# Side-chain swaps in a minibinder against a Flavobacterium lipocalin family protein

The target is a lipocalin family protein from Flavobacterium sp., or possibly one domain of it.

Target sequence: MKTIILVSLFFLQFQTSDLVGKWSFSKFEPSKNLDNESKAIASNAFSKFSFEFRNDATYDMNKSRKKESGTWKTEAGFIVTTNSDGFTDKIKFIQKHKDTLRLEIEAGDFIVFNRAQ

Starting binder sequence: SKKEYLKRILKRFFRRLFVGLLSRLGEAAPAPGPSPDAVRRALEELLELLEEFLDFLRQLDAVD

Here is the predicted structure of the unmutated complex.
Amino acid sequence: MKTIILVSLFFLQFQTSDLVGKWSFSKFEPSKNLDNESKAIASNAFSKFSFEFRNDATYDMNKSRKKESGTWKTEAGFIVTTNSDGFTDKIKFIQKHKDTLRLEIEAGDFIVFNRAQ
Amino acid sequence: SKKEYLKRILKRFFRRLFVGLLSRLGEAAPAPGPSPDAVRRALEELLELLEEFLDFLRQLDAVD
């Protein structure tokens, strides 16, 4: 295996550090063209959620009126969470920049989050 | 239609939220002699989440 490939794989193993931080809703990216009113309704629903990933592998999530907590890790382009009740969820993500996180709802439909201060 | 597409997106988003609540309700229900207050609280949270979801669906139906 070439040195460049090994360095690239090693760098990919450290991608979890780019997820550490607080994340707040930025926008809804639908795969279909929607009128602004319909997009605003969906965006309002999504805007009620924010979350924090910590370097100790714990997370908190604000869900409208309720908080959820647990542990998190990554698996090849997925965020894997296990909440305090023991339920595991897998969320596909794309991160092209360290301060922007795109979570896939369905194929081609994303909720975009920005890193909060 | 675009309304049905968006309803499906919201349904999938809220489904992720329901899973955790359904688990808490299931644990309360199967336990021998579960606290009536614990069951009531889980049901109230589930109904609050469902009402929020239905409210967004009603908003979408109102769009011309």
């Amino acid at each position: 295996m070439k040195t460049i490939i090994l360095v690239s794989l090693f760098f990919l193993q450290f991608q979890t550090s780019d997820l550490v931080g607080k994340w707040s809703f930025s926008k809804f990216e639908p795969s279909k063209n929607l009128d602004n009113e319909s997009k605003a309704i969906a965006s309002n629903a999504f805007s009620k959620f924010s979350f924090e990933f910590r370097n100790d592998a714990t997370y908190d999530m604000n869900k409208s009126r309720k908080k959820e907590s647990g542990t998190w890790k990554t698996e090849a382009g997925f965020i894997v969470t296990t909440n305090s009740d023991g339920f595991t969820d897998k969320i596909k993500f794309i991160q092209k920049h360290k301060d922007t996180l795109r979570l896939e709802i369905e194929a081609g439909d994303f909720i975009v989050f920005n890193r909060a201060q | 239609s675009k309304k049905e597409y968006l309803k499906r997106i919201l349904k999938r988003f809220f489904r992720r939220l329901f899973v955790g609540l359904l688990s808490r309700l299931g644990e309360a229900a199967p336990a021998p002699g579960p606290s009536p207050d614990a069951v009531r609280r889980a049901l109230e949270e589930l109904l609050e989440l469902l009402e929020e979801f239905l409210d967004f669906l009603r908003q979408l139906d109102a769009v011309d």

The site on the target spans a helical stretch (including S38, I41 and A45), strands (including F49, K63, F87, I105 and E106) and loops (including P30, L34 and D85). The binder is a 64-residue, two-helix minibinder that initially has no reliable placement on the target. All structures here are computed rather than measured, as is each judgment that a swap strengthens, weakens or preserves binding. Every step starts from the best design so far and is compared with it.

## Step 1: L6F/R24T

The binder is altered by L6F/R24T, and its predicted grip on the target loosens. In binder helix 1, a leucine becomes aromatic and a long, positive arginine becomes a short threonine. Neither design has a reliable placement, so contacts cannot explain the decline. Both swaps are dropped.

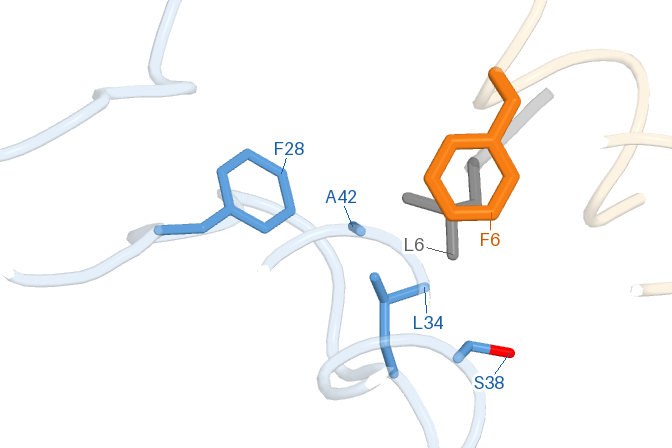
Binder swap L6F near target F28, L34, S38 and A42, with the old side chain gray, the new one orange and target residues blue. Here and below, any dashes link polar atoms that lie close in one sampled model; only those that persist from model to model count as bonds in the text.

## Step 2: F56Y

The F56Y variant is predicted to bind more tightly than the best design so far. The swap adds a hydroxyl to a ring in binder helix 2, and the binder now takes a defined position, with Y56 resting against target A45. A ring with a polar tip may suit this helical surface better than a wholly nonpolar one. F56Y is carried forward.

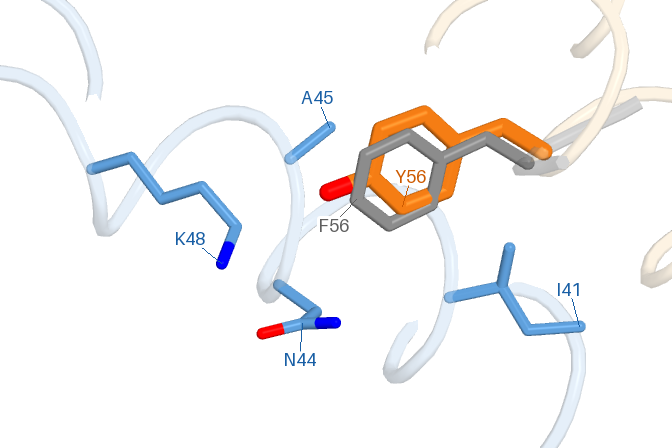
Binder swap F56Y with target I41, N44, A45 and K48.

## Step 3: E45A/Y56H

E45A/Y56H yields a looser binder in the prediction. Beforehand, E45 in binder helix 2 forms a salt bridge with target K66, and binder Y56 lies against target A45. With the charge removed and the ring made smaller, the placement becomes uncertain. Either swap could be responsible, and neither is kept.

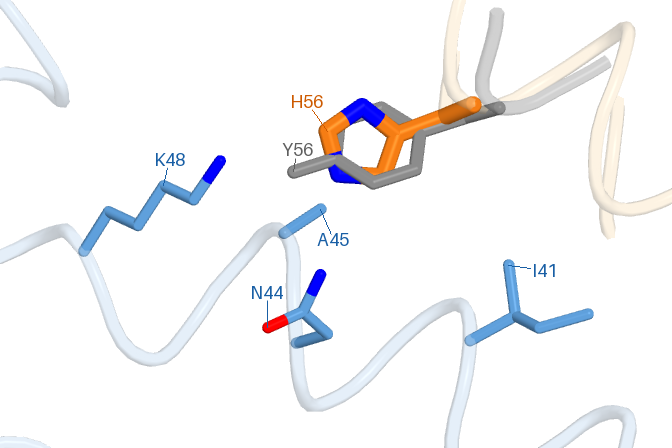
Binder swap Y56H with target I41, N44, A45 and K48.

## Step 4: Y5F

Y5F is expected to lower affinity sharply. Y5, early in binder helix 1, nestles against target P30, K32, L34 and D109, and hydrogen-bonds to target D109 and S31, including the S31 backbone. Phenylalanine lacks the hydroxyl, and the variant has no dependable binding position, suggesting that this design relies on those bonds. Tyrosine stays.

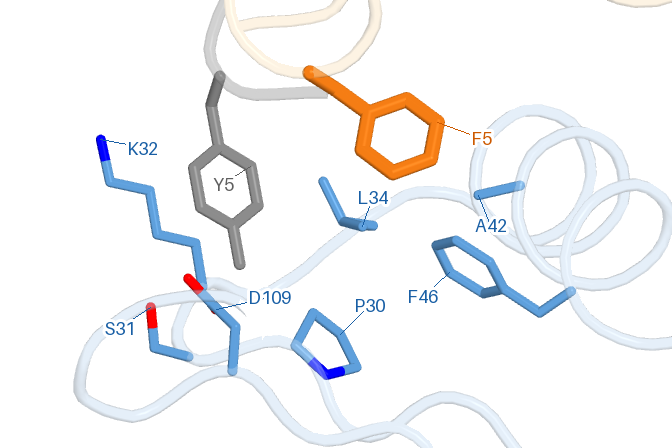
Binder swap Y5F, laid onto the earlier design's pose, with target P30, S31, K32, L34 and D109.

## Step 5: Y5E

If Y5E is applied, predicted binding falls steeply. Glutamate is polar, but it removes the ring that lies against the target's P30–L34 loop and would bring a negative charge near target D109. Both effects may help explain why the binder can no longer be placed reliably. The swap is discarded.

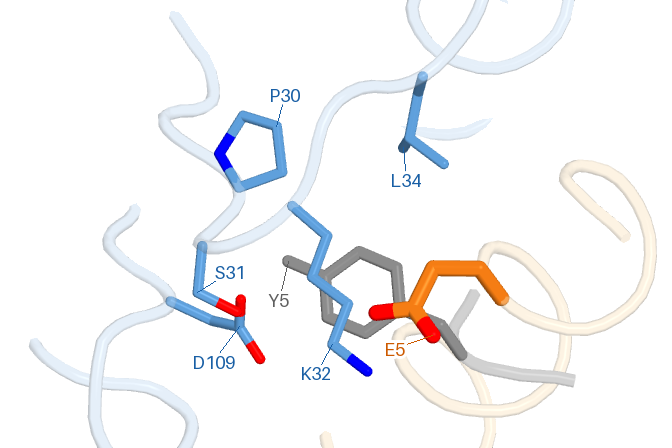
Binder swap Y5E with target P30, S31, K32, L34 and D109.

## Step 6: Q59Y

The binder receives Q59Y, which loosens its modelled grip. Q59, late in binder helix 2, leans on target I41, whereas the variant has no settled position. A bulky, rigid ring may fit here less readily than flexible glutamine, which is retained.

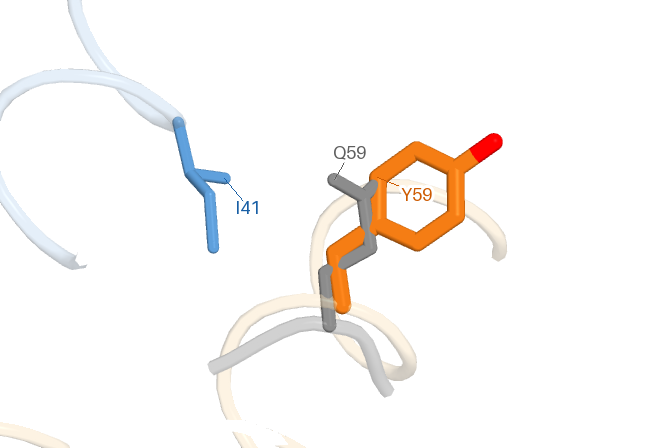
Binder swap Q59Y with target I41.

## Step 7: V19A/S23F

The V19A/S23F variant is computed to bind more tightly than the best design so far. Both positions in binder helix 1 touch target F87 before and after, and the new F23 also reaches target G86. A larger ring beside a smaller neighbor plausibly covers this aromatic patch better, although the individual effects are unresolved. Elsewhere, binder K2 parts from target L34, and binder L17 from target K63. Both swaps are kept.

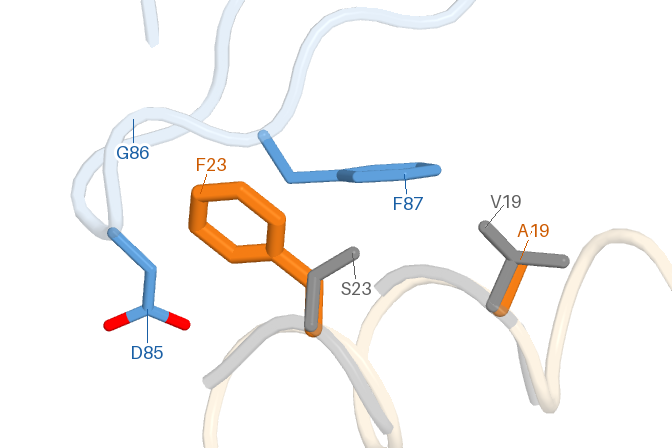
Binder swaps V19A/S23F with target D85, G86 and F87.

## Step 8: L17Q

L17Q yields a binder with higher predicted affinity. In binder helix 1, leucine and glutamine both sit against target F49, so the contacts do not explain the gain. One possibility is that an amide is better suited to the nearby charge of target K63. Q17 is carried forward.

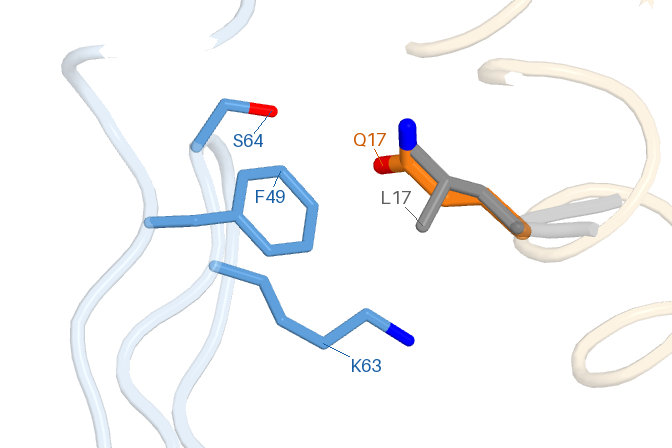
Binder swap L17Q with target F49, K63 and S64.

## Step 9: G20A/E27K

G20A/E27K is expected to raise affinity. In binder helix 1, G20 only grazes target F87, while alanine's methyl group makes fuller contact. Binder E27 scarcely reaches target D85, whereas K27 lies against it and hydrogen-bonds to its backbone. Binder R24 also gains a salt bridge with that aspartate. Better packing and more complementary charge may both contribute, and the pair is kept.

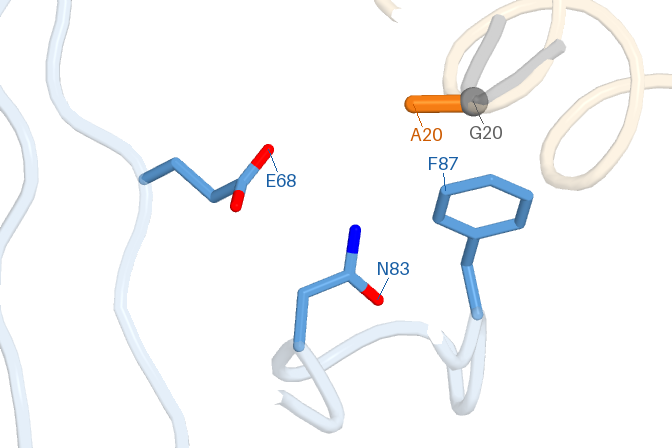
Binder swap G20A with target E68, N83 and F87.

## Step 10: I9F/R12Y/F14Y/F23L

If I9F/R12Y/F14Y/F23L is applied, computed binding drops sharply. All four positions lie in binder helix 1. Beforehand, I9 fits against target F28, I105, E106 and D109; R12 pairs with target E106; F14 skims target A45 and K63; and F23 covers target D85–F87. The variant loses its reliable placement. Crowding, lost charge or reduced aromatic contact could each play a part, and all four swaps are dropped.

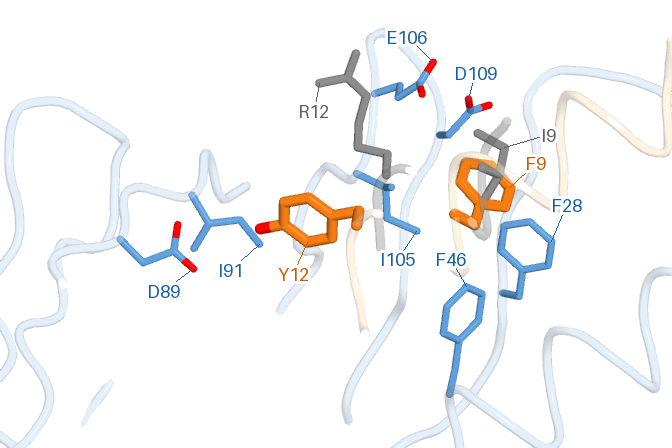
Binder swaps I9F/R12Y with target F28, F46, I105, E106 and D109.

## Step 11: R12K

The binder is altered by R12K, and its predicted grip stays about the same. Lysine keeps arginine's positive charge and its packing against target I105 and E106, but loses the salt bridge to E106. That bridge therefore seems dispensable here. With no clear gain, R12 remains.

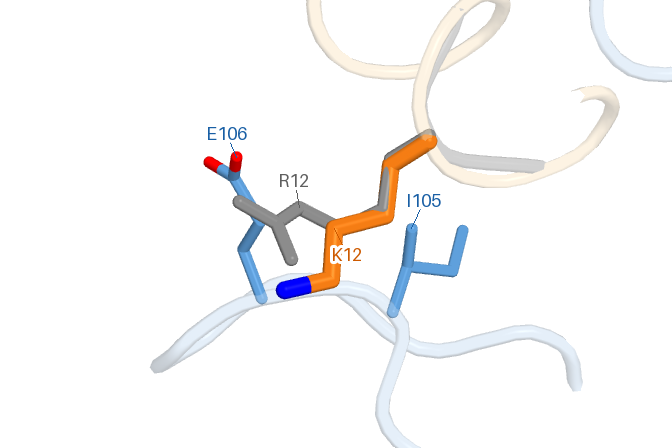
Binder swap R12K with target I105 and E106.

## Step 12: L6Y/E45H/E48Q/Y56R

The L6Y/E45H/E48Q/Y56R variant is predicted to bind far less tightly than the best design so far. Before the swaps, binder L6 contacts target F28, L34 and S38, and binder Y56 contacts target N44 and A45. Target K66 forms a salt bridge with binder E48 and brushes binder E45. Changing packing and charge across both helices leaves no dependable placement, and no single cause can be identified. The set is discarded.

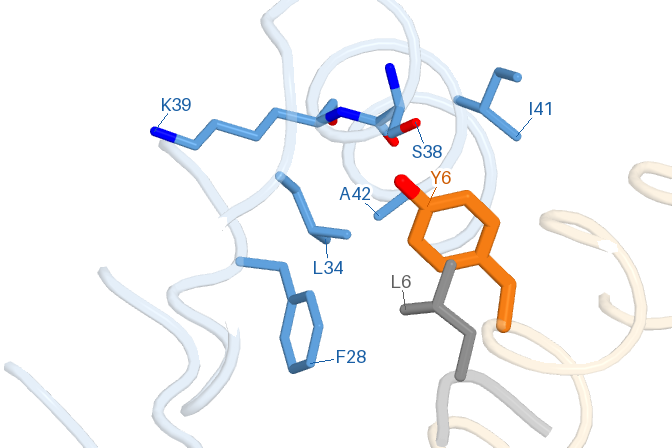
Binder swap L6Y with target F28, L34, S38, I41 and A42.

## Step 13: L6K

L6K yields a much looser binder in the model. Lysine still touches target L34 and S38, and even adds a salt bridge to target D35 and a hydrogen bond to S38. Binder Y56 also gains hydrogen bonds to target N44 and the A45 backbone.

However, position 6 no longer reaches target F28, binder I9 separates from target I105 and E106, and binder K2 loses its bond to the backbone of target N33. The new polar contacts apparently fail to repay the disturbed packing along helix 1. L6 stays.

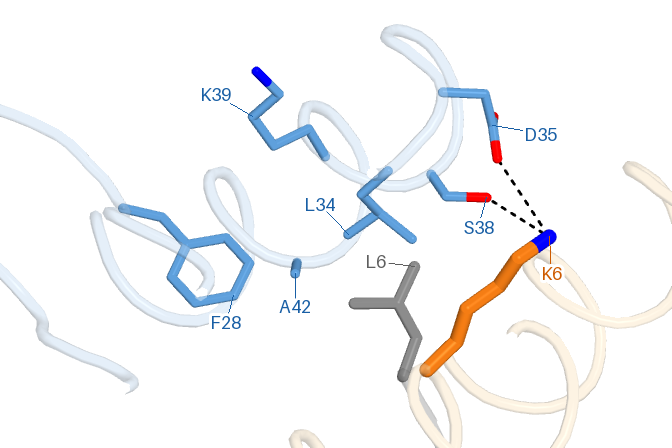
Binder swap L6K with target F28, L34, D35 and S38.

## Step 14: Y5F/P32A

Y5F/P32A is expected to leave affinity essentially intact. Binder F5 keeps the ring contacts with target P30, K32, L34 and D109, without tyrosine's hydrogen bonds. Binder position 32, in a loop, makes no consistent target contact as either residue. The contrast with step 4 suggests that the swaps adopted since then make the hydroxyl less important, though an effect of P32A cannot be excluded. The pair is not adopted.

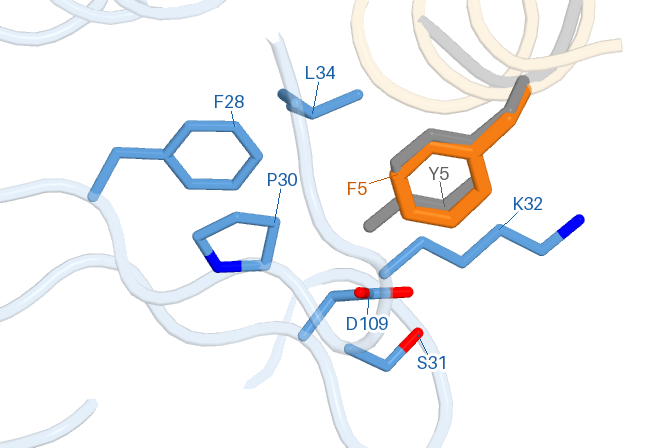
Binder swap Y5F with target P30, S31, K32, L34 and D109.

## Step 15: Y5F/G33E/L60V/V63L

If Y5F/G33E/L60V/V63L is applied, predicted binding goes up. Binder F5 again keeps its packing and gives up the hydrogen bonds, while binder loop position 33 has no lasting contact before or after. Near the binder's C-terminus, V60 retains target I41 but loses S38, and L63 extends valine's contact with target E37 to S38 and I41.

Elsewhere, binder K2 trades its backbone bond with target N33 for a salt bridge with D35, and binder Y56 gains a hydrogen bond to target N44. Binder L6 and L10 lose touch with target F28 and A42, respectively. Wider coverage of the target helix may help, but no swap can be credited alone. All four are kept.

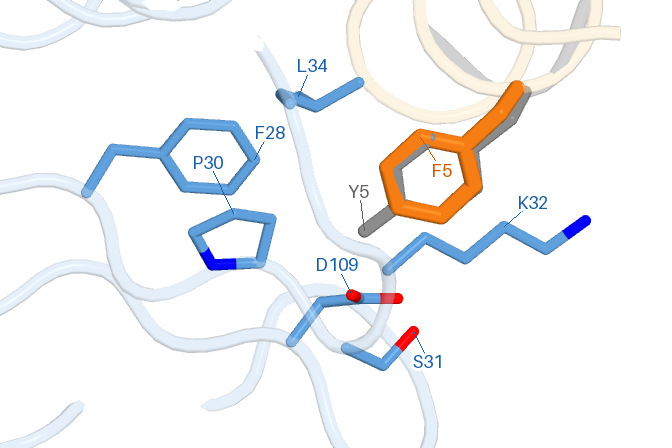
Binder swap Y5F with target F28, P30, S31, K32, L34 and D109.

## Step 16: R12K

The updated binder receives R12K, leaving its modelled grip about as it was. Here arginine lies against target I105 and hydrogen-bonds to its backbone, whereas lysine rests against target E106. As in step 11, either long, positive side chain appears adequate. R12 is retained.

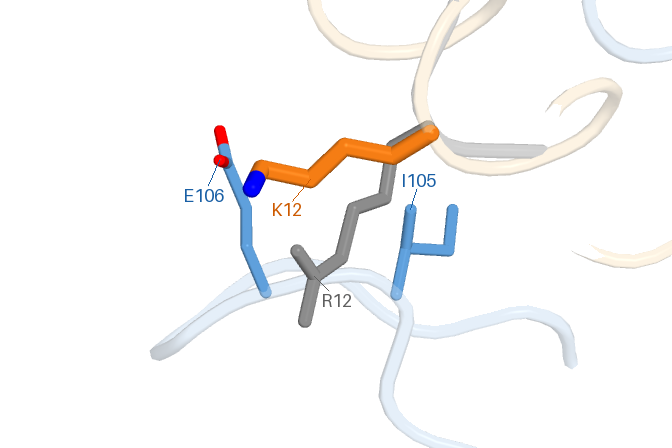
Binder swap R12K with target I105 and E106.

## Step 17: V60T

The V60T variant is predicted to bind far less tightly than the best design so far. Threonine replaces a valine methyl with a hydroxyl, and this position in binder helix 2 loses its steady contact with target I41. More distant contacts also disappear: binder K2 with target D35, binder I9 with target E106, and a hydrogen bond from binder Q17 to target K63. Nonpolar contact at position 60 may thus help seat the whole binder. V60 stays.

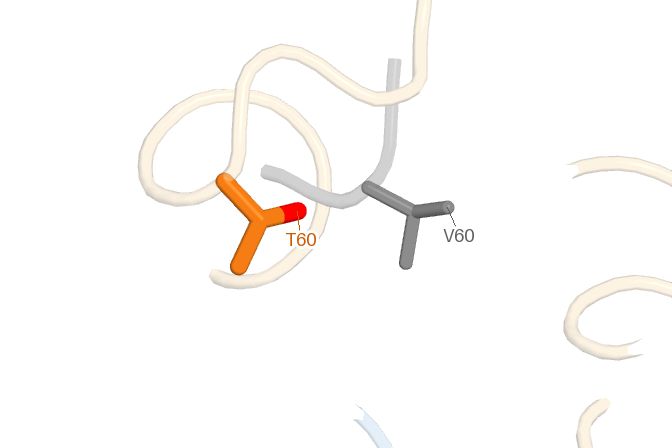
Binder swap V60T, with the old binder laid onto the new pose and no target residue close enough to draw.

## The resulting design

The best design overall comes from step 15 and carries Y5F/L17Q/V19A/G20A/S23F/E27K/G33E/F56Y/L60V/V63L. It is predicted to bind far better than the start, with a confidently modelled interface.

Final binder sequence: SKKEFLKRILKRFFRRQFAALLFRLGKAAPAPEPSPDAVRRALEELLELLEEFLDYLRQVDALD

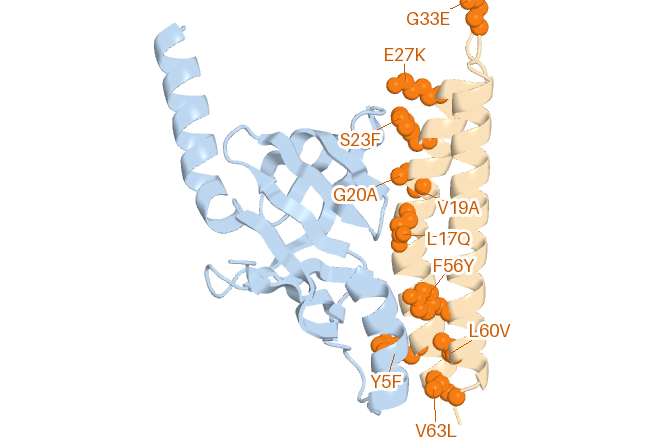
The whole final complex, with the target pale blue, the binder pale orange and side chains that differ from the start as orange spheres.

## What the predictions favor

Along binder helix 1, the predictions favor a largely nonpolar face: a ring at position 5 against the target's P30–L34 loop, leucine at 6, and I9 against target F28 and I105. Binder F13, never varied, meets target A45, F46, F49 and I111. Glutamine is preferred to leucine at 17, and binder A19, A20 and F23 together cover target F87. At the binder's other end, the favored residues are tyrosine at 56 beside target N44 and A45, with glutamine at 59 and aliphatic side chains at 60 and 63 around target I41.

Complementary charges accompany this packing, though most are not tested singly. Binder K2, R8, R16 and R24 pair with target D35, E106, D89 and D85, respectively, and binder K27 bonds to the D85 backbone. Binder E48 and E52 pair with target K66 and K63. Binder position 12 accepts arginine or lysine.

The predictions disfavor glutamate at binder position 5, lysine at 6, tyrosine at 59 and threonine at 60. Removing the hydroxyl at position 5 is costly in an early design and tolerated in later ones, alongside other swaps. Overall, they favor preserving close nonpolar packing over gaining polar contacts at its expense.